Client: The target is a cytosolic protein from Paenibacillaceae: MDGINNILDVKALLRRFGIVIYMGDRLTDYEMWEEELRELYQESMIDMEEFRAAMMILQKAKRNDVDV

The starting nanobody is: QVQLVESGGGLVQPGGSLRLSCAASGFTISDYDMIWVRQAPGKGPEWIAYIETSGSVHRDDSTKGRFTISRDNAKNTLYLQMTSLKPEDTALYYCARGAGGYGGRIYRGPGTQVTVSS

Modelled complex:
């Protein structure tokens, strides 16, 4: 799992594919990031470890935003 | 219709060089970040490099400067120059058009095979 340990790493991963996400609403951004990550994985642009790590980080971030 | 077609792959000896091409149609490549990815047999895909709309280049340190991404906007073509090739560079190489911002779709080509063997 090379370097996908936090939200900044997920942002960096997405930027490698031209994805720039900042809508000002964190929950909405996280959900759209998940959709983009699913597309990247489906198109063989990222591997399963990258996909799983990024999705886990986003799910944790969404839970923290909702459960506050 | 958006289409990307890679070419220039083949069999090459270790230490050799190849230039891969990615011919784009249905869009203007200078309007998008353009990306090279490779996938070796039995392995997951590996991001190699991209070129921004501005022309700025970013690449993965794992190739140690042996691969250079570029484009020719007049020919609507993306390139990957590979040098000092090693057996571990054996993979299917494919190009992709970046998403173009929030919510954009990724498009990739079918790829061109590079095989590095004695």
């Amino acid at each position: 799992m090379d370097g996908i340990n936090n939200i900044l790493d997920v942002k960096a991963l997405l930027r490698r594919f031209g994805i720039v996400i900042y809508m000002g609403d964190r929950l909405t951004d996280y959900e759209m990031w998940e959709e983009e990550l699913r597309e990247l994985y489906q198109e063989s642009m990222i591997d399963m470890e990258e996909f799983r790590a990024a999705m886990m980080i986003l799910q944790k971030a969404k839970r923290n935003d909702v459960d506050v | 219709q958006v289409q990307l077609v890679e070419s220039g792959g083949g069999l090459v000896q270790p230490g050799g060089s190849l230039r891969l091409s990615c011919a784009a149609s249905g869009f203007t490549i200078s309007d998008y970040d353009m990306i090279w990815v490779r996938q070796a047999p039995g392995k997951g895909p590996e991001w190699i490099a991209y070129i921004e709309t501005s022309g700025s280049v970013h690449r993965d340190d794992s190739t140690k400067g042996r691969f250079t991404i570029s484009r020719d906007n007049a020919k609507n073509t993306l390139y990957l120059q590979m040098t000092s090739l090693k057996p571990e560079d054996t993979a299917l190489y494919y190009c992709a058009r970046g998403a173009g911002g929030y919510g954009g779709r990724i498009y990739r080509g079918p790829g061109t095979q590079v095989t590095v063997s004695s």

Consultant: Every structure and outcome here is predicted by computation rather than measured.

Client: What does A99->Q do in the binder's CDR3?

Consultant: It ranks worse than the start. A99 rests against target I19 and forms a backbone hydrogen bond with target F17. With glutamine there is no reliable bound model, but backbones this close together may leave little room for a longer side chain.

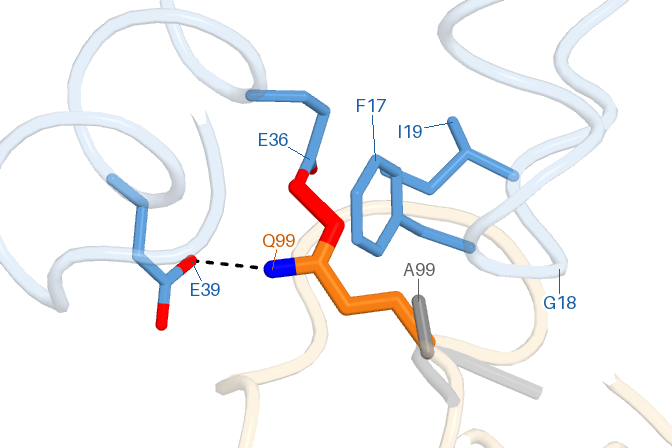
A99->Q near target F17, G18 and I19, with the old side chain gray, the new one orange and target residues blue. Only one of the repeated predictions is pictured each time, with dashes for its possible hydrogen bonds; the text counts only contacts that most of the models share.

Client: And I106->A, also in CDR3?

Consultant: That scores far below the start. I106 lies against target E39 and L40, and its backbone hydrogen-bonds to E39. The alanine variant cannot be placed with confidence. A lone methyl group probably covers too little of this helical surface.

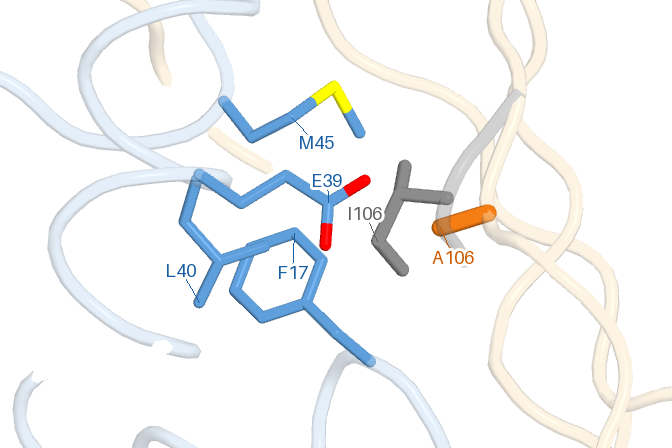
I106->A, overlaid on the earlier design's pose, near target F17, E39, L40 and M45.

Client: How about I35->Y + A99->V + Y102->F?

Consultant: The combination is a much poorer predicted binder. In the start, CDR1 residue I35 touches target F17, while A99 and Y102 in CDR3 meet target I19 and M32, respectively. Two changes add bulk and the third removes a hydroxyl. Crowding is plausible, but no dependable pose emerges and no single change can be blamed.

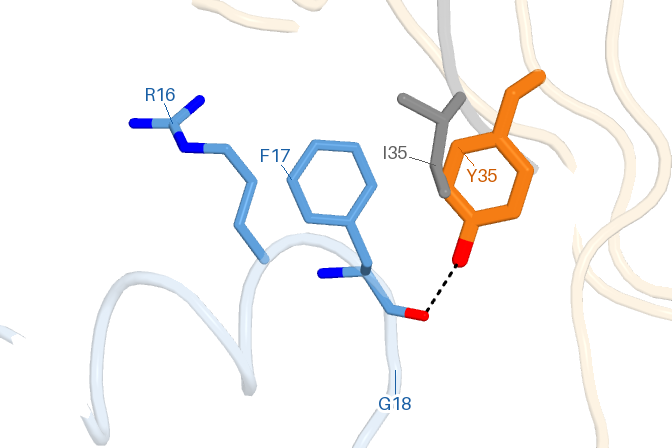
I35->Y beside target R16, F17 and G18.

Client: What happens with V57->K + H58->S + G101->Y?

Consultant: This outperforms the start in silico and becomes the best design so far, with all three changes kept. Positions 57 and 58 in CDR2 make no lasting target contact before or after. In CDR3, G101 had a backbone hydrogen bond with target G18, whereas Y101 bonds to the backbone of target V20 and leans on that residue. The backbone of binder G104 also gains a hydrogen bond to target E36. A better seated loop may explain the gain, though the changes are not tested separately.

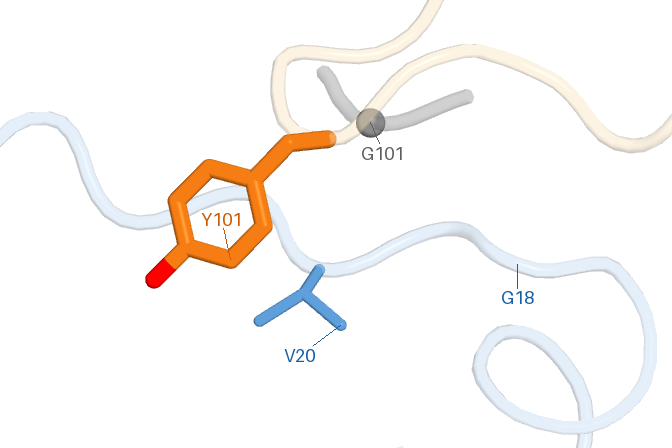
G101->Y beside target G18 and V20.

Client: What about E52->I in CDR2?

Consultant: It is computed to be strongly unfavorable. In the best design so far, E52 forms a salt bridge with target R15. Isoleucine has no charge to offer arginine, which may be why the variant finds no convincing pose.

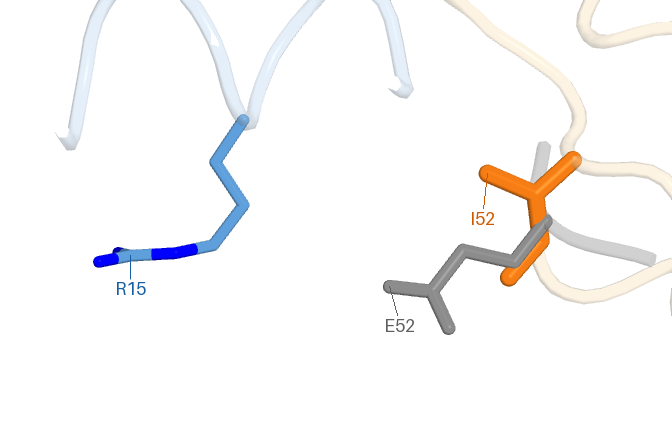
E52->I beside target R15.

Client: And E52->Y + Y101->A + Y102->R?

Consultant: It ranks far worse, and its placement is uncertain. The changes remove the acid paired with target R15, shrink the residue lying on target V20, and put a positive charge where Y102 grazes hydrophobic target residues V20, I21, M23 and M32. Any of these could contribute.

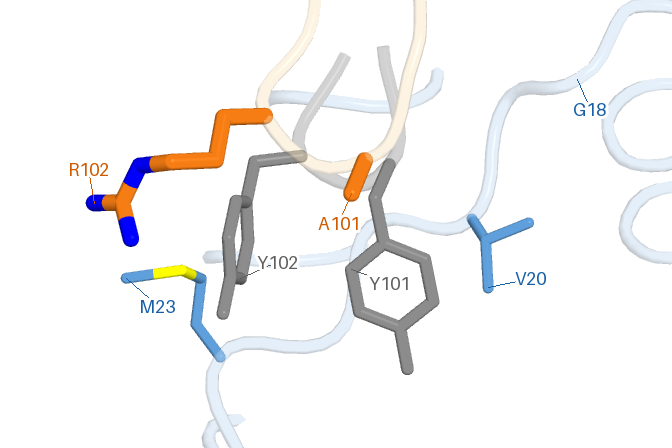
Y101->A + Y102->R near target G18, V20 and M23.

Client: How does I106->L fare?

Consultant: It scores far below the best design so far, with no trustworthy bound model. Leucine matches isoleucine in size and hydrophobicity but branches one carbon farther from the backbone. The fit against target E39 and L40 therefore seems to depend on shape.

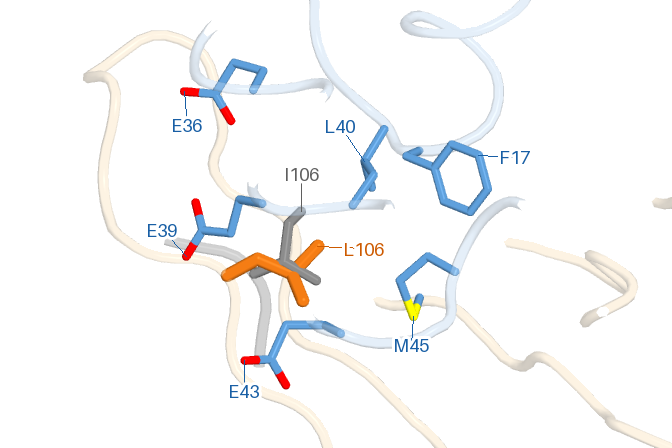
I106->L among target E39, L40, E43 and M45.

Client: What about Y101->V?

Consultant: It ranks about the same, so Y101 stays. Valine gives up the packing against target V20, but its backbone hydrogen-bonds to the backbones of target G18, V20 and I21. This suggests that main-chain pairing with the target loop can serve without an aromatic ring.

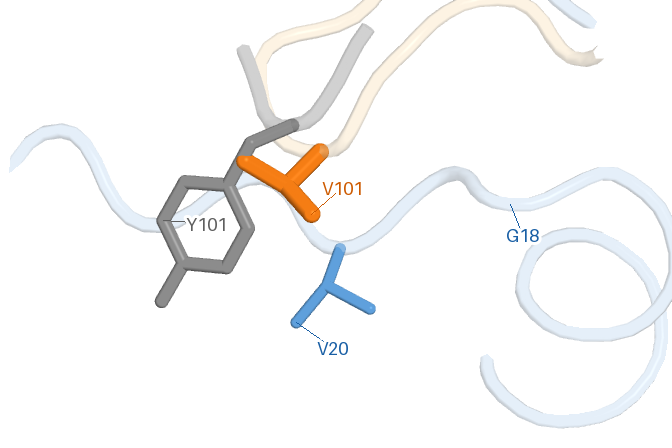
Y101->V beside target G18 and V20.

Client: And D33->T in CDR1?

Consultant: That gives a better predicted binder and is carried forward. D33 had a salt bridge with target R15 and touched target G18. T33 gives up the bridge but contacts both F17 and G18. Its methyl group may suit the phenylalanine, while binder E52 still pairs with R15. The gain comes even though binder Y101 loses its hold on target V20, and binder G104 its bond to target E36.

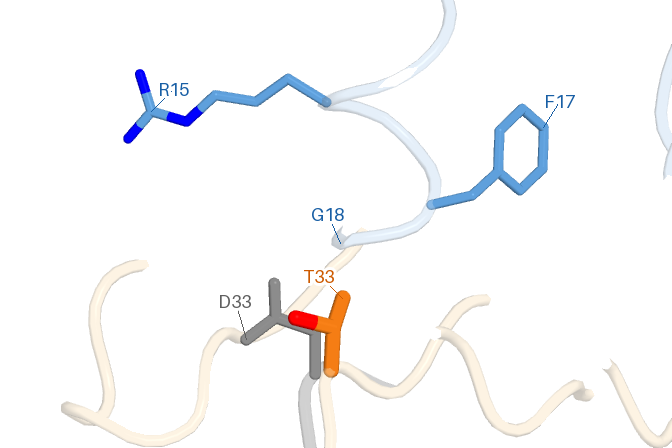
D33->T near target R15, F17 and G18.

Client: What does T53->S do?

Consultant: It scores about level with the best design so far, and T53 is retained. Neither residue makes a persistent target contact from this CDR2 position, so the missing methyl group probably matters little.

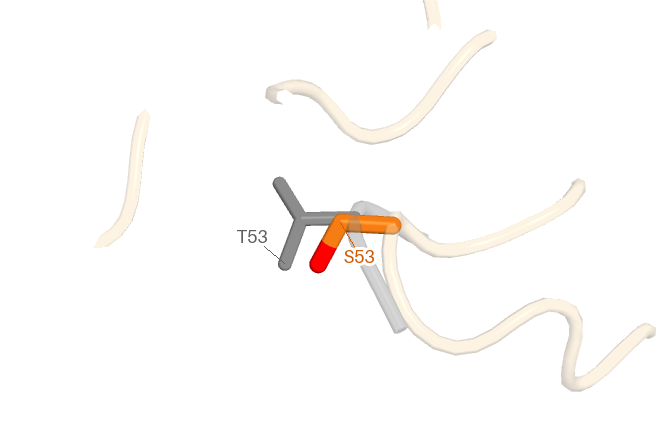
T53->S, with no target residue near enough to be drawn.

Client: And R105->G in CDR3?

Consultant: It is computed to be roughly neutral, and R105 stays. Arginine only brushes target E39, as does glycine. Despite the opposite charges, that pairing seems to contribute little in this design.

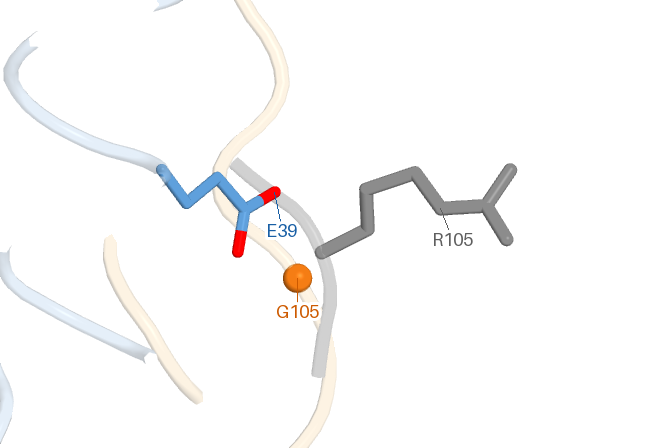
R105->G beside target E39.

Client: How about I106->P?

Consultant: It underperforms badly in silico. Proline still touches target E39 and L40 and adds M45, but it has no backbone NH, and the hydrogen bond to E39 disappears. Binder Y94 also loses contact with target M45. These losses apparently outweigh the additions, including binder R105 settling against E39.

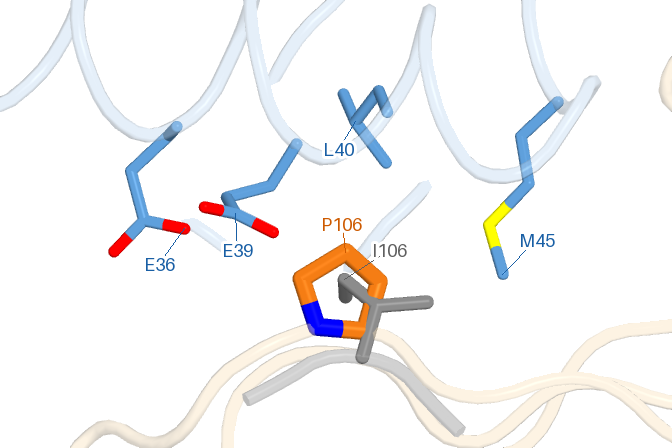
I106->P among target E36, E39, L40 and M45.

Client: And I106->K?

Consultant: It ranks worse. Lysine keeps the backbone bond to target E39, forms salt bridges with target E36 and E39, and touches I19 and M45. Binder R105 gains a bridge to target E43 as well. However, the contact with target L40 goes, and binder Y94 and R108 both come away from target M45. Charge pairing seems to repay only part of the lost hydrophobic fit.

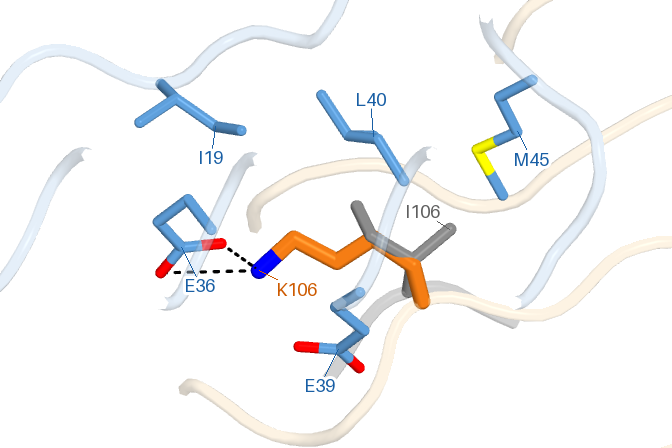
I106->K among target I19, E36, E39, L40 and M45.

Client: What happens with G98->Y in CDR3?

Consultant: The variant is a far poorer predicted binder. G98 only skims target F17, and with tyrosine no reliable complex emerges. The ring may not fit, or the loop may need a backbone shape that glycine adopts more easily.

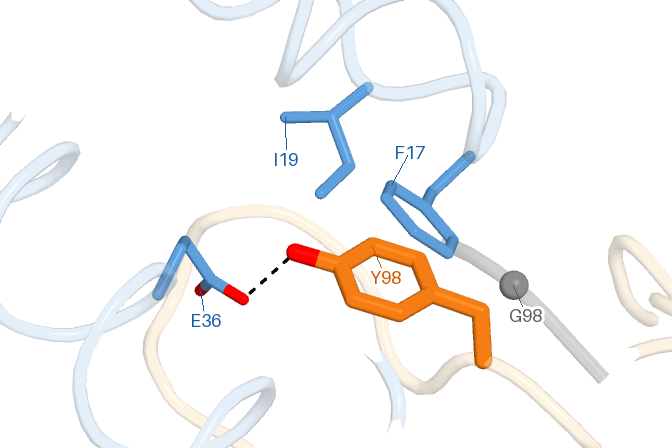
G98->Y near target F17, I19 and E36.

Client: What about T28->S + G103->S + I106->T?

Consultant: Together they score far below the best design so far. Position 28 in CDR1 has no stable target contact either way, and S103 in CDR3 gains just a glancing one with target E36. T106 keeps the backbone bond to target E39 but lies against target M45 instead of E39 and L40. The smaller, more polar residue at 106 is a likely cause, although this variant does not isolate it.

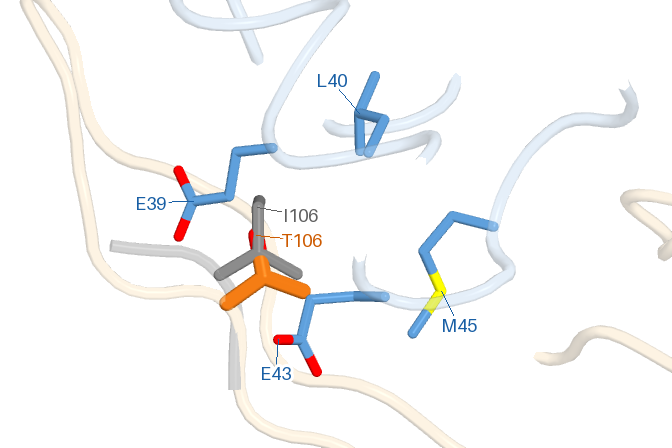
I106->T among target E39, L40, E43 and M45.

Client: And I106->N?

Consultant: It is computed to be very unfavorable, and the binder has no well-defined placement. Asparagine's polar amide is presumably a poor substitute for isoleucine against target L40 and the carbon stem of target E39.

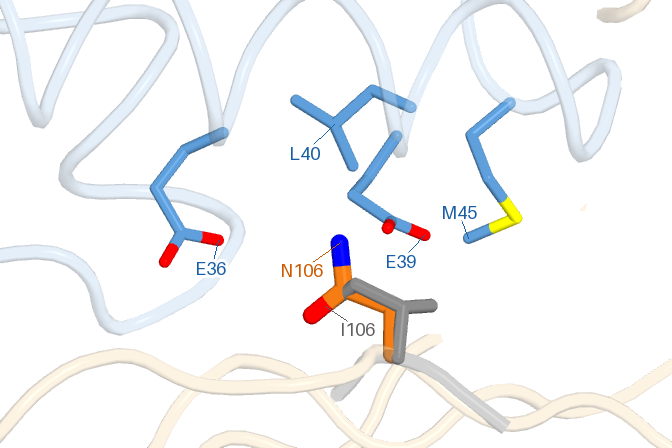
I106->N among target E36, E39, L40 and M45.

Client: How does I35->L fare?

Consultant: It ranks far worse. Leucine touches target F17, as isoleucine does, but binder framework residue W47 loses both its contact with F17 and its hydrogen bond to the backbone of target R16. Moving the branch point seems to upset how neighboring side chains fit around the ring.

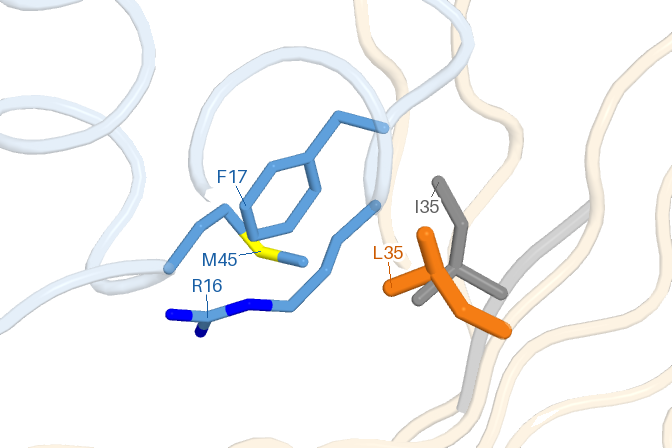
I35->L near target R16, F17 and M45.

Client: And E52->H + A99->L + G104->A?

Consultant: This underperforms by a wide margin in silico. H52 loses the salt bridge to target R15. L99 still touches target I19 and reaches E36, but lacks the backbone bond to target F17. A104, like glycine, only grazes target E36 and E39. Binder I106 trades target L40 for E43, while binder Y102 gains contact with target M32. The losses probably dominate, but their shares cannot be separated.

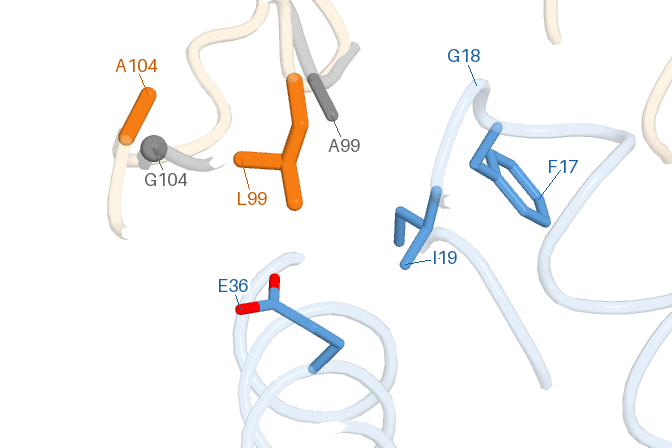
A99->L + G104->A near target F17, G18, I19 and E36.

Client: What does Y50->A do in CDR2?

Consultant: It scores above the best design so far and is kept. Y50 lay against target R16, which alanine hardly reaches, and the backbone of binder G104 regains its hydrogen bond to target E36. Removing the ring may let the binder settle more comfortably, though the local contacts alone do not explain the gain.

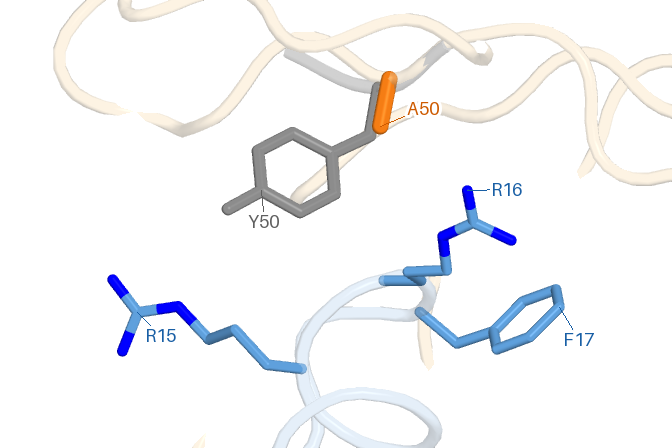
Y50->A near target R15, R16 and F17.

Client: Which design is best overall?

Consultant: The one carrying D33->T + Y50->A + V57->K + H58->S + G101->Y: QVQLVESGGGLVQPGGSLRLSCAASGFTISDYTMIWVRQAPGKGPEWIAAIETSGSKSRDDSTKGRFTISRDNAKNTLYLQMTSLKPEDTALYYCARGAGYYGGRIYRGPGTQVTVSS

It ranks far better than the start, with moderate confidence in its predicted interface. In this model, binder Y101 again touches and hydrogen-bonds to target V20, and binder R105 forms a salt bridge with target E39.

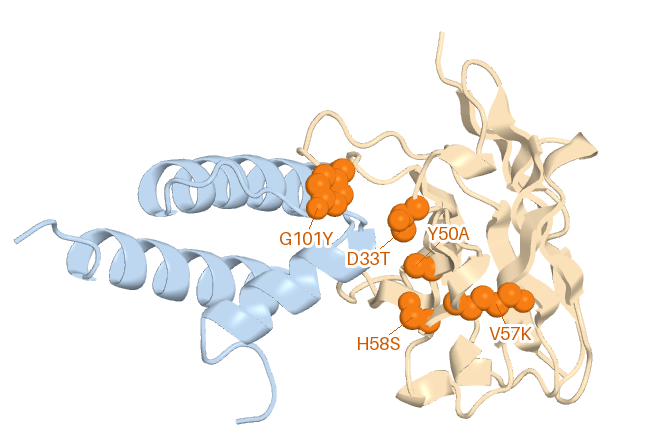
The final complex, with the target pale blue, the binder pale orange and side chains that differ from the start as orange spheres.

Client: So what does this target want from a binder?

Consultant: The predictions favor closely fitted hydrophobic side chains at two sites: binder I35, with T33 and W47, around target F17, and binder I106 against target E39 and L40. Even leucine is a poor replacement for either isoleucine.

They also favor an acid at binder position 52 facing target R15, and a CDR3 whose backbone can hydrogen-bond to target F17, V20, E36 and E39. Small residues appear to suit binder positions 50, 98 and 99, while 101 accepts tyrosine or valine. In the binder's framework, V37, P45, Y94 and R108 gather around target M45, and D60 pairs with target R16, though no variant changes those positions.

On these predictions, avoid adding bulk at binder positions 98 and 99, removing the charge at 52, reshaping 35 or 106, or trading the contact with target L40 for extra salt bridges.